The starting design is a 125-residue nanobody set against Immunity protein 51 from Actinomycetes. Nothing here comes from a binding measurement: every structure and outcome is a prediction.

Target sequence: MTIKLHDFDGEHSLTLDVGGLAADAAVVDAEHEPNGYFWEGLVRFAWPDIAERLDFDSEAGMFCAVGSPSDLALLKTAVESVITSPEAVRDIIARAETSGFEFDD

Starting nanobody: EVQLVESGGGLVQPGGSLRLSCAASGFRFRIHAMYWVRQAPGKGLEWVSEINGSNGETKYPQSVRGRFTISRDNAKNTLYLQMNSLRPEDTAVYYCAKEDKRKRRSHVTIDDLVRGQGTLVTVSS

Predicted structure:
């Protein structure tokens, strides 16, 4: 289960198949669904400057972002740091909920 | 606008084969999961097959496993269903489908799919 970068005729995208990640238990424990829509929300909260430059095209089983290669490279590094760390995810969710952020999961 | 157009249905004898096609447009076909579902006369919708967009993994219910093969040609934005060893109980309208992302469900449900018009498969001697 890895993050993939795509170049389809000059349109660049990043995808992550969800539903088998180390961090999923932390998402479920926080009473959220670890689907592609949850990961959109997490990225919007944790990295808002990057997220504002991206288009999201996720589905229930897949997180998807479309944008420049440089923004997607930054996103890949950010997301890799979280999907491998249940503790990082717990911390981000807790901060998001304290600030009143609404996940769309 | 998402468009899914199925073709390839027809009348076939038991034990025969058919290949269904689905022309897709209006979304990033290459990365999205795709499905075949069917509806037998007087019955509800039933899952037939699923293919993952990014890794190509496939899923089948027991009723068709070993007889049906889902595939995709991302260069042509086309989804296929190869149906072999057809049985009378395979008679149905077959639909090409994708997730209706406007619903934002926690998982894909058969009642919340975007489907094409369907193509009729009749298996009869």
């Amino acid at each position: 289960m890895t993050i993939k970068l795509h170049d389809f005729d000059g349109e660049h995208s990043l995808t992550l198949d969800v539903g088998g990640l180390a961090a999923d238990a932390a998402v479920v424990d926080a009473e959220h669904e670890p689907n592609g829509y949850f990961w959109e929300g997490l990225v919007r909260f944790a990295w808002p400057d990057i997220a504002e430059r991206l288009d999201f095209d996720s589905e229930a089983g897949m997180f998807c972002a479309v944008g420049s290669p440089s923004d997607l490279a930054l996103l890949k590094t950010a997301v890799e740091s979280v999907i491998t760390s249940p503790e990082a995810v717990r911390d981000i969710i807790a901060r998001a909920e304290t600030s009143g952020f609404e996940f769309d999961d | 606008e998402v468009q899914l157009v199925e073709s390839g249905g027809g009348l076939v004898q038991p034990g025969g084969s058919l290949r269904l096609s689905c022309a897709a447009s209006g979304f990033r076909f290459r990365i999205h999961a795709m499905y075949w579902v069917r509806q037998a006369p007087g019955k509800g919708l039933e899952w037939v097959s699923e293919i993952n967009g990014s890794n190509g993994e496939t899923k089948y219910p027991q009723s068709v496993r070993g007889r049906f093969t889902i595939s995709r040609d991302n260069a042509k934005n086309t989804l296929y269903l190869q149906m072999n060893s057809l049985r009378p109980e395979d008679t149905a309208v077959y639909y090409c489908a994708k997730e209706d992302k406007r619903k934002r469900r926690s998982h894909v449900t058969i009642d919340d799919l975007v489907r094409g018009q369907g193509t009729l498969v009749t298996v009869s001697s």

Residues are numbered sequentially along each chain, not by an antibody scheme. In the binder's CDR1 loop, Arg28 pairs with target Glu11 and Asp57, while Ile31 rests on the target's strands at Phe8, Thr15, Met62 and Cys64. CDR2 reaches target Lys4 and Asp17 through Ser54. In CDR3, Glu99 hydrogen-bonds to target Tyr37, and Lys101 and Arg104 form salt bridges with target Asp57 and Glu40, respectively. All mutations are in the binder, and each variant is compared with the baseline, the best design so far.

H32R together with R104M gives a poorer predicted binder. In the baseline, His32 hydrogen-bonds to the backbone of target Asp57, and Arg104 lies against target Tyr37 and Asp104 while pairing with Glu40. Methionine cannot form that salt bridge, which may matter, but the variant cannot be placed reliably and neither mutation can be blamed alone.

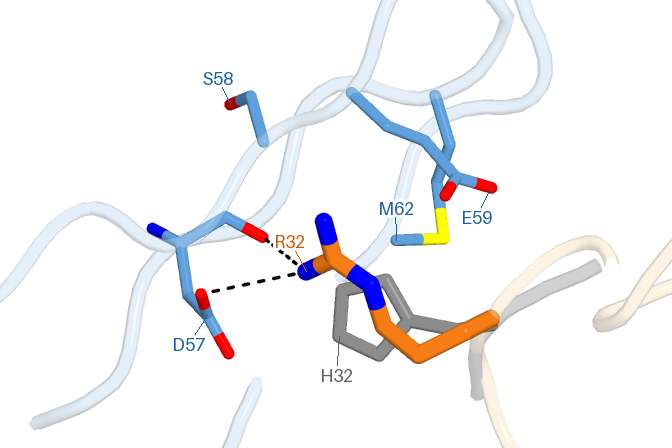
H32R near target Asp57, Ser58, Glu59 and Met62, with the old side chain gray, the new one orange and target residues blue. Throughout, dashed lines are the polar contacts of just the one model drawn; the text follows the consensus of the predictions, so the two can differ.

S54Y leaves predicted binding essentially unchanged. Serine hydrogen-bonds to target Asp17 and, through its backbone, to Lys4. Tyrosine keeps the Asp17 bond, loses the other and spreads across target Lys4, His6 and Met62. There seems to be room for a ring but no net benefit, and serine stays.

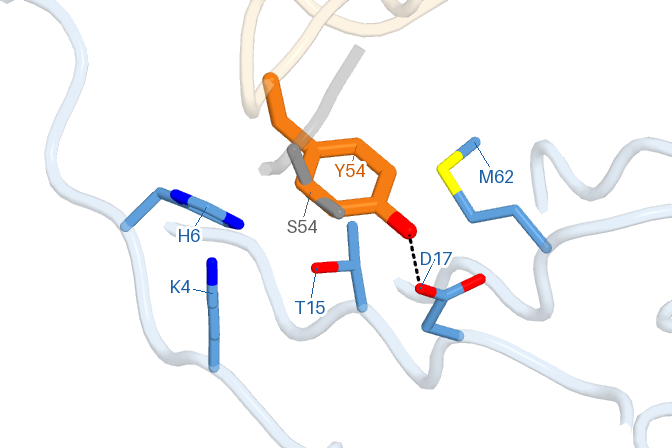
S54Y among target Lys4, His6, Thr15, Asp17 and Met62.

The variant with R28Y and S54A scores far below the baseline. It gives up the charge that paired with target Glu11 and Asp57, along with the hydroxyl that bonded to target Asp17. Either loss could contribute, and the modelled complex is too uncertain to show what the new side chains do.

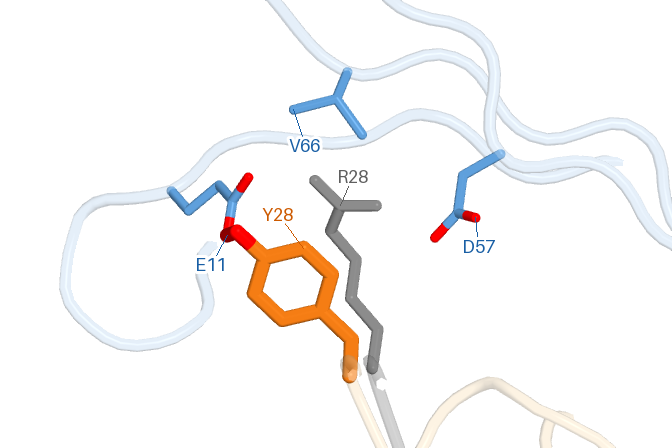
R28Y beside target Glu11, Asp57 and Val66.

Combining R28K with K101R greatly reduces predicted binding. Both original residues form salt bridges with target Asp57, and Lys101 also hydrogen-bonds to the target backbone at Asp57 and Ser58. Both charges are preserved, so side-chain shape probably matters here, though no dependable structure emerges to show how.

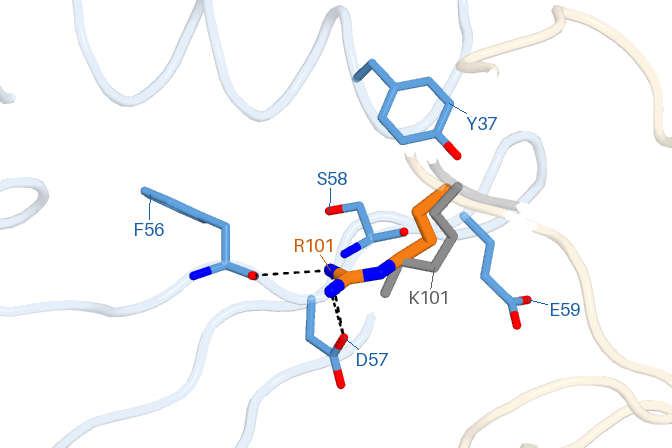
K101R with target Tyr37, Phe56, Asp57, Ser58 and Glu59.

R30Y, in CDR1, yields a better predicted binder. Arginine merely leans on target Phe8, whereas tyrosine keeps that contact and adds a hydrogen bond to target Glu11. A ring tipped with a hydroxyl plausibly suits this pairing of an aromatic and an acidic neighbour. Nearby packing shifts too, with the binder's framework residue Asn74 meeting target Phe8 as binder Ile31 leaves it. R30Y joins the baseline.

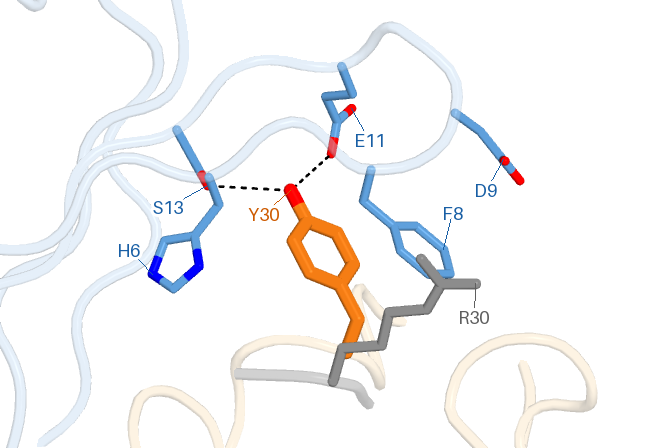
R30Y alongside target His6, Phe8, Asp9, Glu11 and Ser13.

With E57R, in CDR2, the design scores about level with the baseline. Neither side chain makes a lasting contact with the target, which probably explains why even a charge reversal matters so little. The binder keeps Glu57.

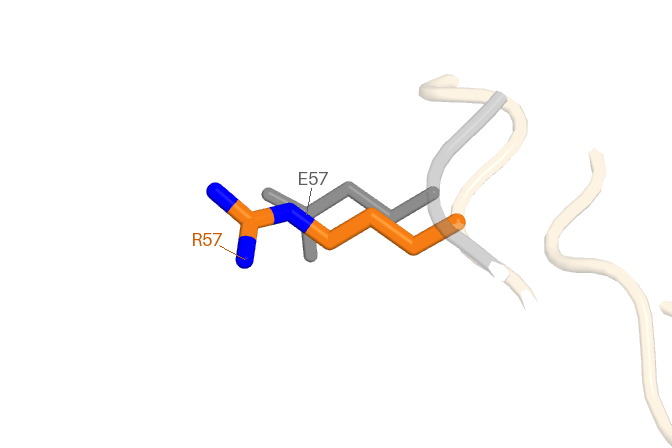
E57R, with no target residue near enough to be drawn.

R28K on its own reduces predicted binding. In the current baseline, Arg28 forms salt bridges with target Glu11, Asp55 and Asp57. Lysine still touches target Val66 but pairs only with Glu11. Arginine's broad guanidinium group can apparently span this acidic cluster in a way that lysine's compact amino group cannot.

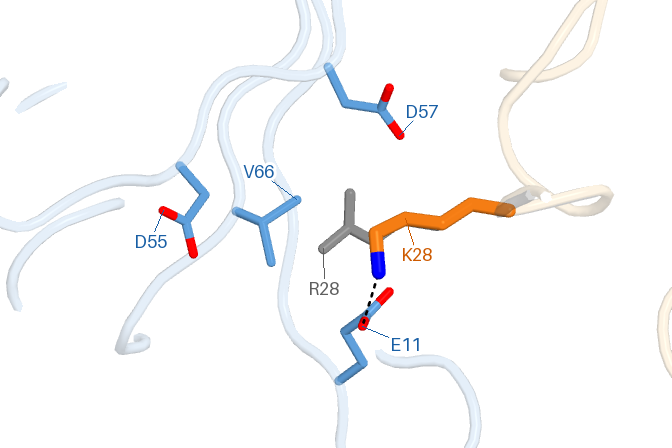
R28K facing target Glu11, Asp55, Asp57 and Val66.

Predicted binding improves with H32Q, in CDR1. Glutamine lies against target Glu59 as histidine did, but lacks the hydrogen bond to the backbone of target Asp57. Meanwhile binder Lys101 gains packing against the same Glu59. Glutamine may let its neighbours settle more comfortably, although the contacts do not clearly explain the gain. The baseline now carries R30Y and H32Q.

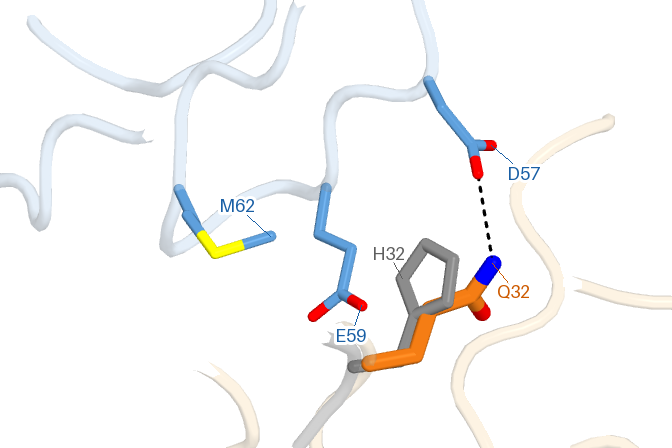
H32Q next to target Asp57, Glu59 and Met62.

The CDR3 variant R104Y is a poorer predicted binder. Arginine here rests against target Tyr37 and forms salt bridges with target Glu40 and Asp104. Tyrosine only grazes target Tyr37, Asp104 and Asp105. The likely cost is losing the charge pairing without getting close ring packing in return.

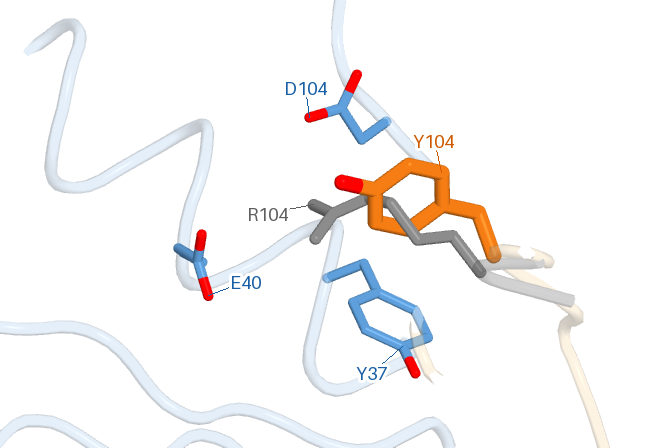
Binder R104Y with target Tyr37, Glu40 and Asp104.

R28Y alone scores far below the baseline. The ring contacts target Glu11, Asp55, Asp57 and Val66 and hydrogen-bonds to Asp55, but all of arginine's salt bridges disappear. Other contacts go too, including the hydrogen bond from binder Asn52 to target Asp17. A bulky neutral group may cover these acids without balancing their charge, while disturbing the fit elsewhere.

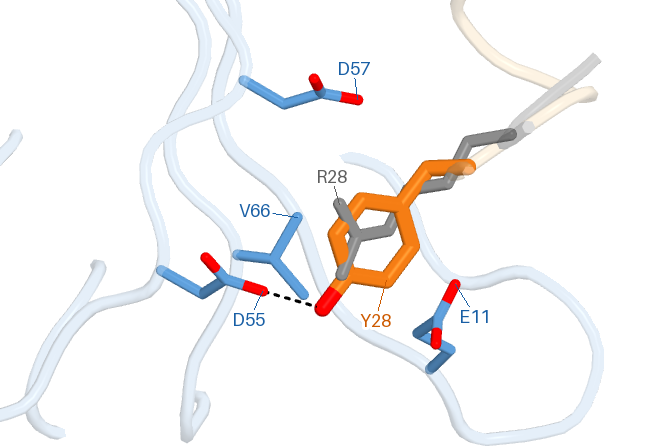
R28Y among target Glu11, Asp55, Asp57 and Val66.

R102S makes no appreciable difference to predicted binding. Although this CDR3 position adjoins binder Lys101, neither arginine nor serine engages the target consistently. Positive charge seems to count only where it has a partner, and the mutation is not carried forward.

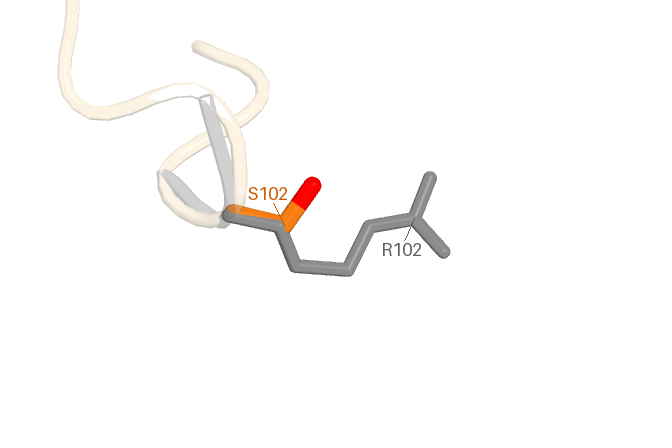
R102S, with no target residue within drawing distance.

N55E, in CDR2, lowers predicted binding. Asparagine only brushes target Lys4 and Asp17. Glutamate gains a salt bridge with Lys4 but brings its negative charge close to Asp17, which also loses its hydrogen bond from binder Asn52. Repulsion and weakened neighbouring contacts probably outweigh the new pair.

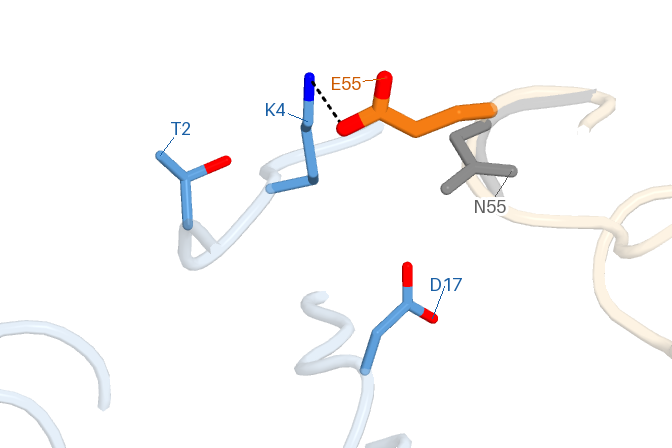
N55E near target Thr2, Lys4 and Asp17.

E99D, in CDR3, scores below the baseline. Glutamate hydrogen-bonds to target Tyr37 and the backbone of Ala60, despite sitting near the like charge of target Glu59. Aspartate, one methylene shorter, loses those bonds and the accompanying packing yet remains near Glu59. It appears to pay the electrostatic cost without the reach that compensated for it.

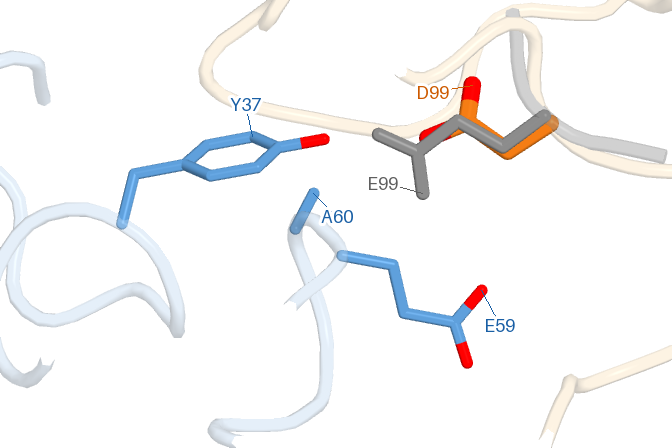
E99D beside target Tyr37, Glu59 and Ala60.

R28G produces a poorer predicted binder. Glycine has no side chain, so the salt bridges with target Glu11, Asp55 and Asp57 vanish, along with the contact to Val66. The drop is smaller than with tyrosine, suggesting that an ill-suited group here can cost more than an empty space.

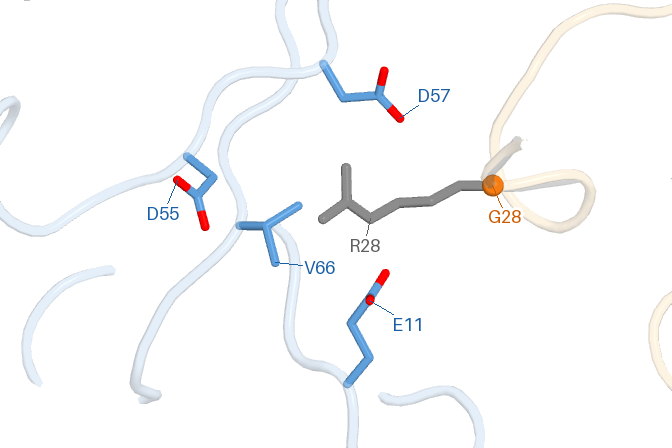
R28G with target Glu11, Asp55, Asp57 and Val66.

With Y30V, predicted binding is sharply reduced. Valine still touches target Phe8 but loses tyrosine's packing and hydrogen bond with target Glu11. Binder Ile31 trades target His6 and Thr15 for Phe8, and binder Asn74 loses its contact with that ring. Hydrophobic contact alone seems insufficient, and tyrosine's length and hydroxyl may help position the surrounding residues.

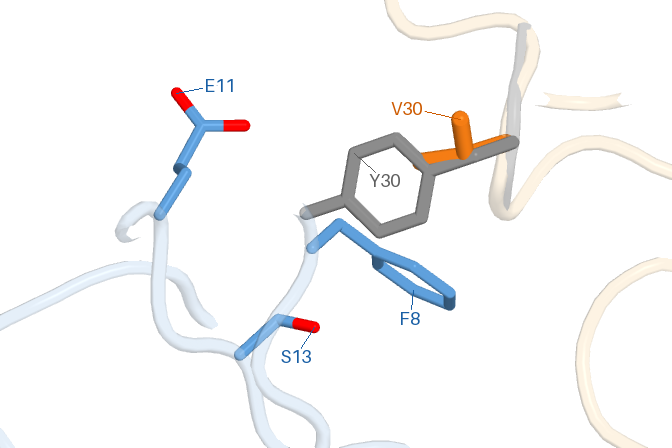
Y30V next to target Phe8, Glu11 and Ser13.

S54D paired with R105K is a much poorer predicted binder. Asp54 gains a salt bridge with target Lys4 and hydrogen bonds to His6 and Thr15, but serine's bond to target Asp17 gives way to two neighbouring negative charges. At binder position 105, lysine skims target Asn35, Tyr37 and Ala60 just as arginine did. Repulsion from target Asp17 is the likelier cause, echoing N55E, but the two mutations are not tested separately.

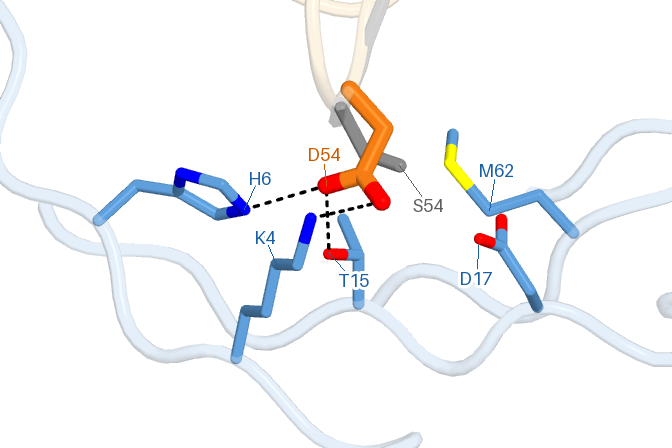
S54D among target Lys4, His6, Thr15, Asp17 and Met62.

N52R together with S106R scores above the baseline. In CDR2, Arg52 replaces asparagine's hydrogen bond to target Asp17 with a salt bridge and also bonds to the backbone of target Gly61. In CDR3, Arg106 keeps serine's contact with target Glu33, pairs with target Asp105 and hydrogen-bonds through its backbone to target Asn35. Each puts positive charge beside an acid, so either or both could be responsible, and both are kept.

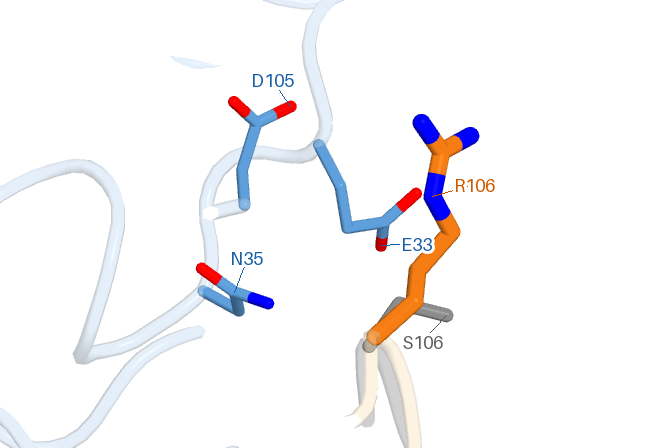
S106R alongside target Glu33, Asn35 and Asp105.

The best design of the series thus carries R30Y, H32Q, N52R and S106R. It is a far better predicted binder than the start, and its interface is modelled with confidence.

Final nanobody: EVQLVESGGGLVQPGGSLRLSCAASGFRFYIQAMYWVRQAPGKGLEWVSEIRGSNGETKYPQSVRGRFTISRDNAKNTLYLQMNSLRPEDTAVYYCAKEDKRKRRRHVTIDDLVRGQGTLVTVSS

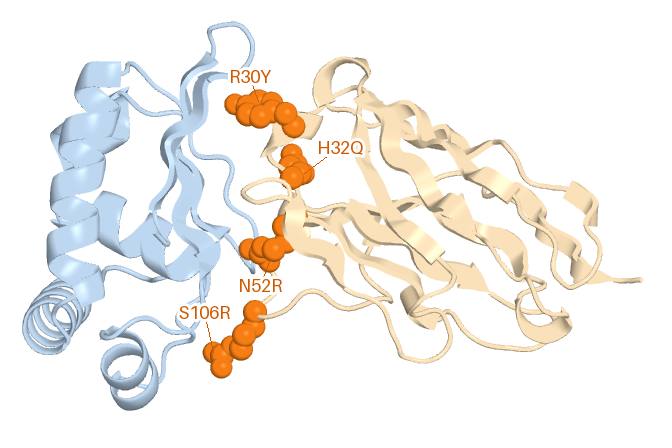
The whole final complex, with the target pale blue, the binder pale orange and side chains that differ from the start as orange spheres.

Against this target, the predictions favor positive side chains that reach particular acids. Binder position 28 is the clearest case, where arginine spans target Glu11, Asp55 and Asp57, and lysine, tyrosine and glycine all fall short. Arginine is also favored at binder position 104, facing target Glu40 and Asp104, and jointly at positions 52 and 106, facing target Asp17 and Asp105. Binder Lys101 serves target Asp57 and Glu59, though it is never varied alone.

Around these charges, the predictions prefer tyrosine at binder position 30 to join target Phe8 and Glu11, glutamine at position 32 against target Glu59, and glutamate's full length at position 99 to reach target Tyr37 and Ala60. Binder Ile31, unmutated throughout, supplies hydrophobic packing on the target's strands. The changes tried at binder positions 57 and 102 offer nothing. What the predictions disfavor is shortening or neutralizing the side chains that make the key polar contacts, and placing an acid near target Asp17, even when it gains a salt bridge with target Lys4.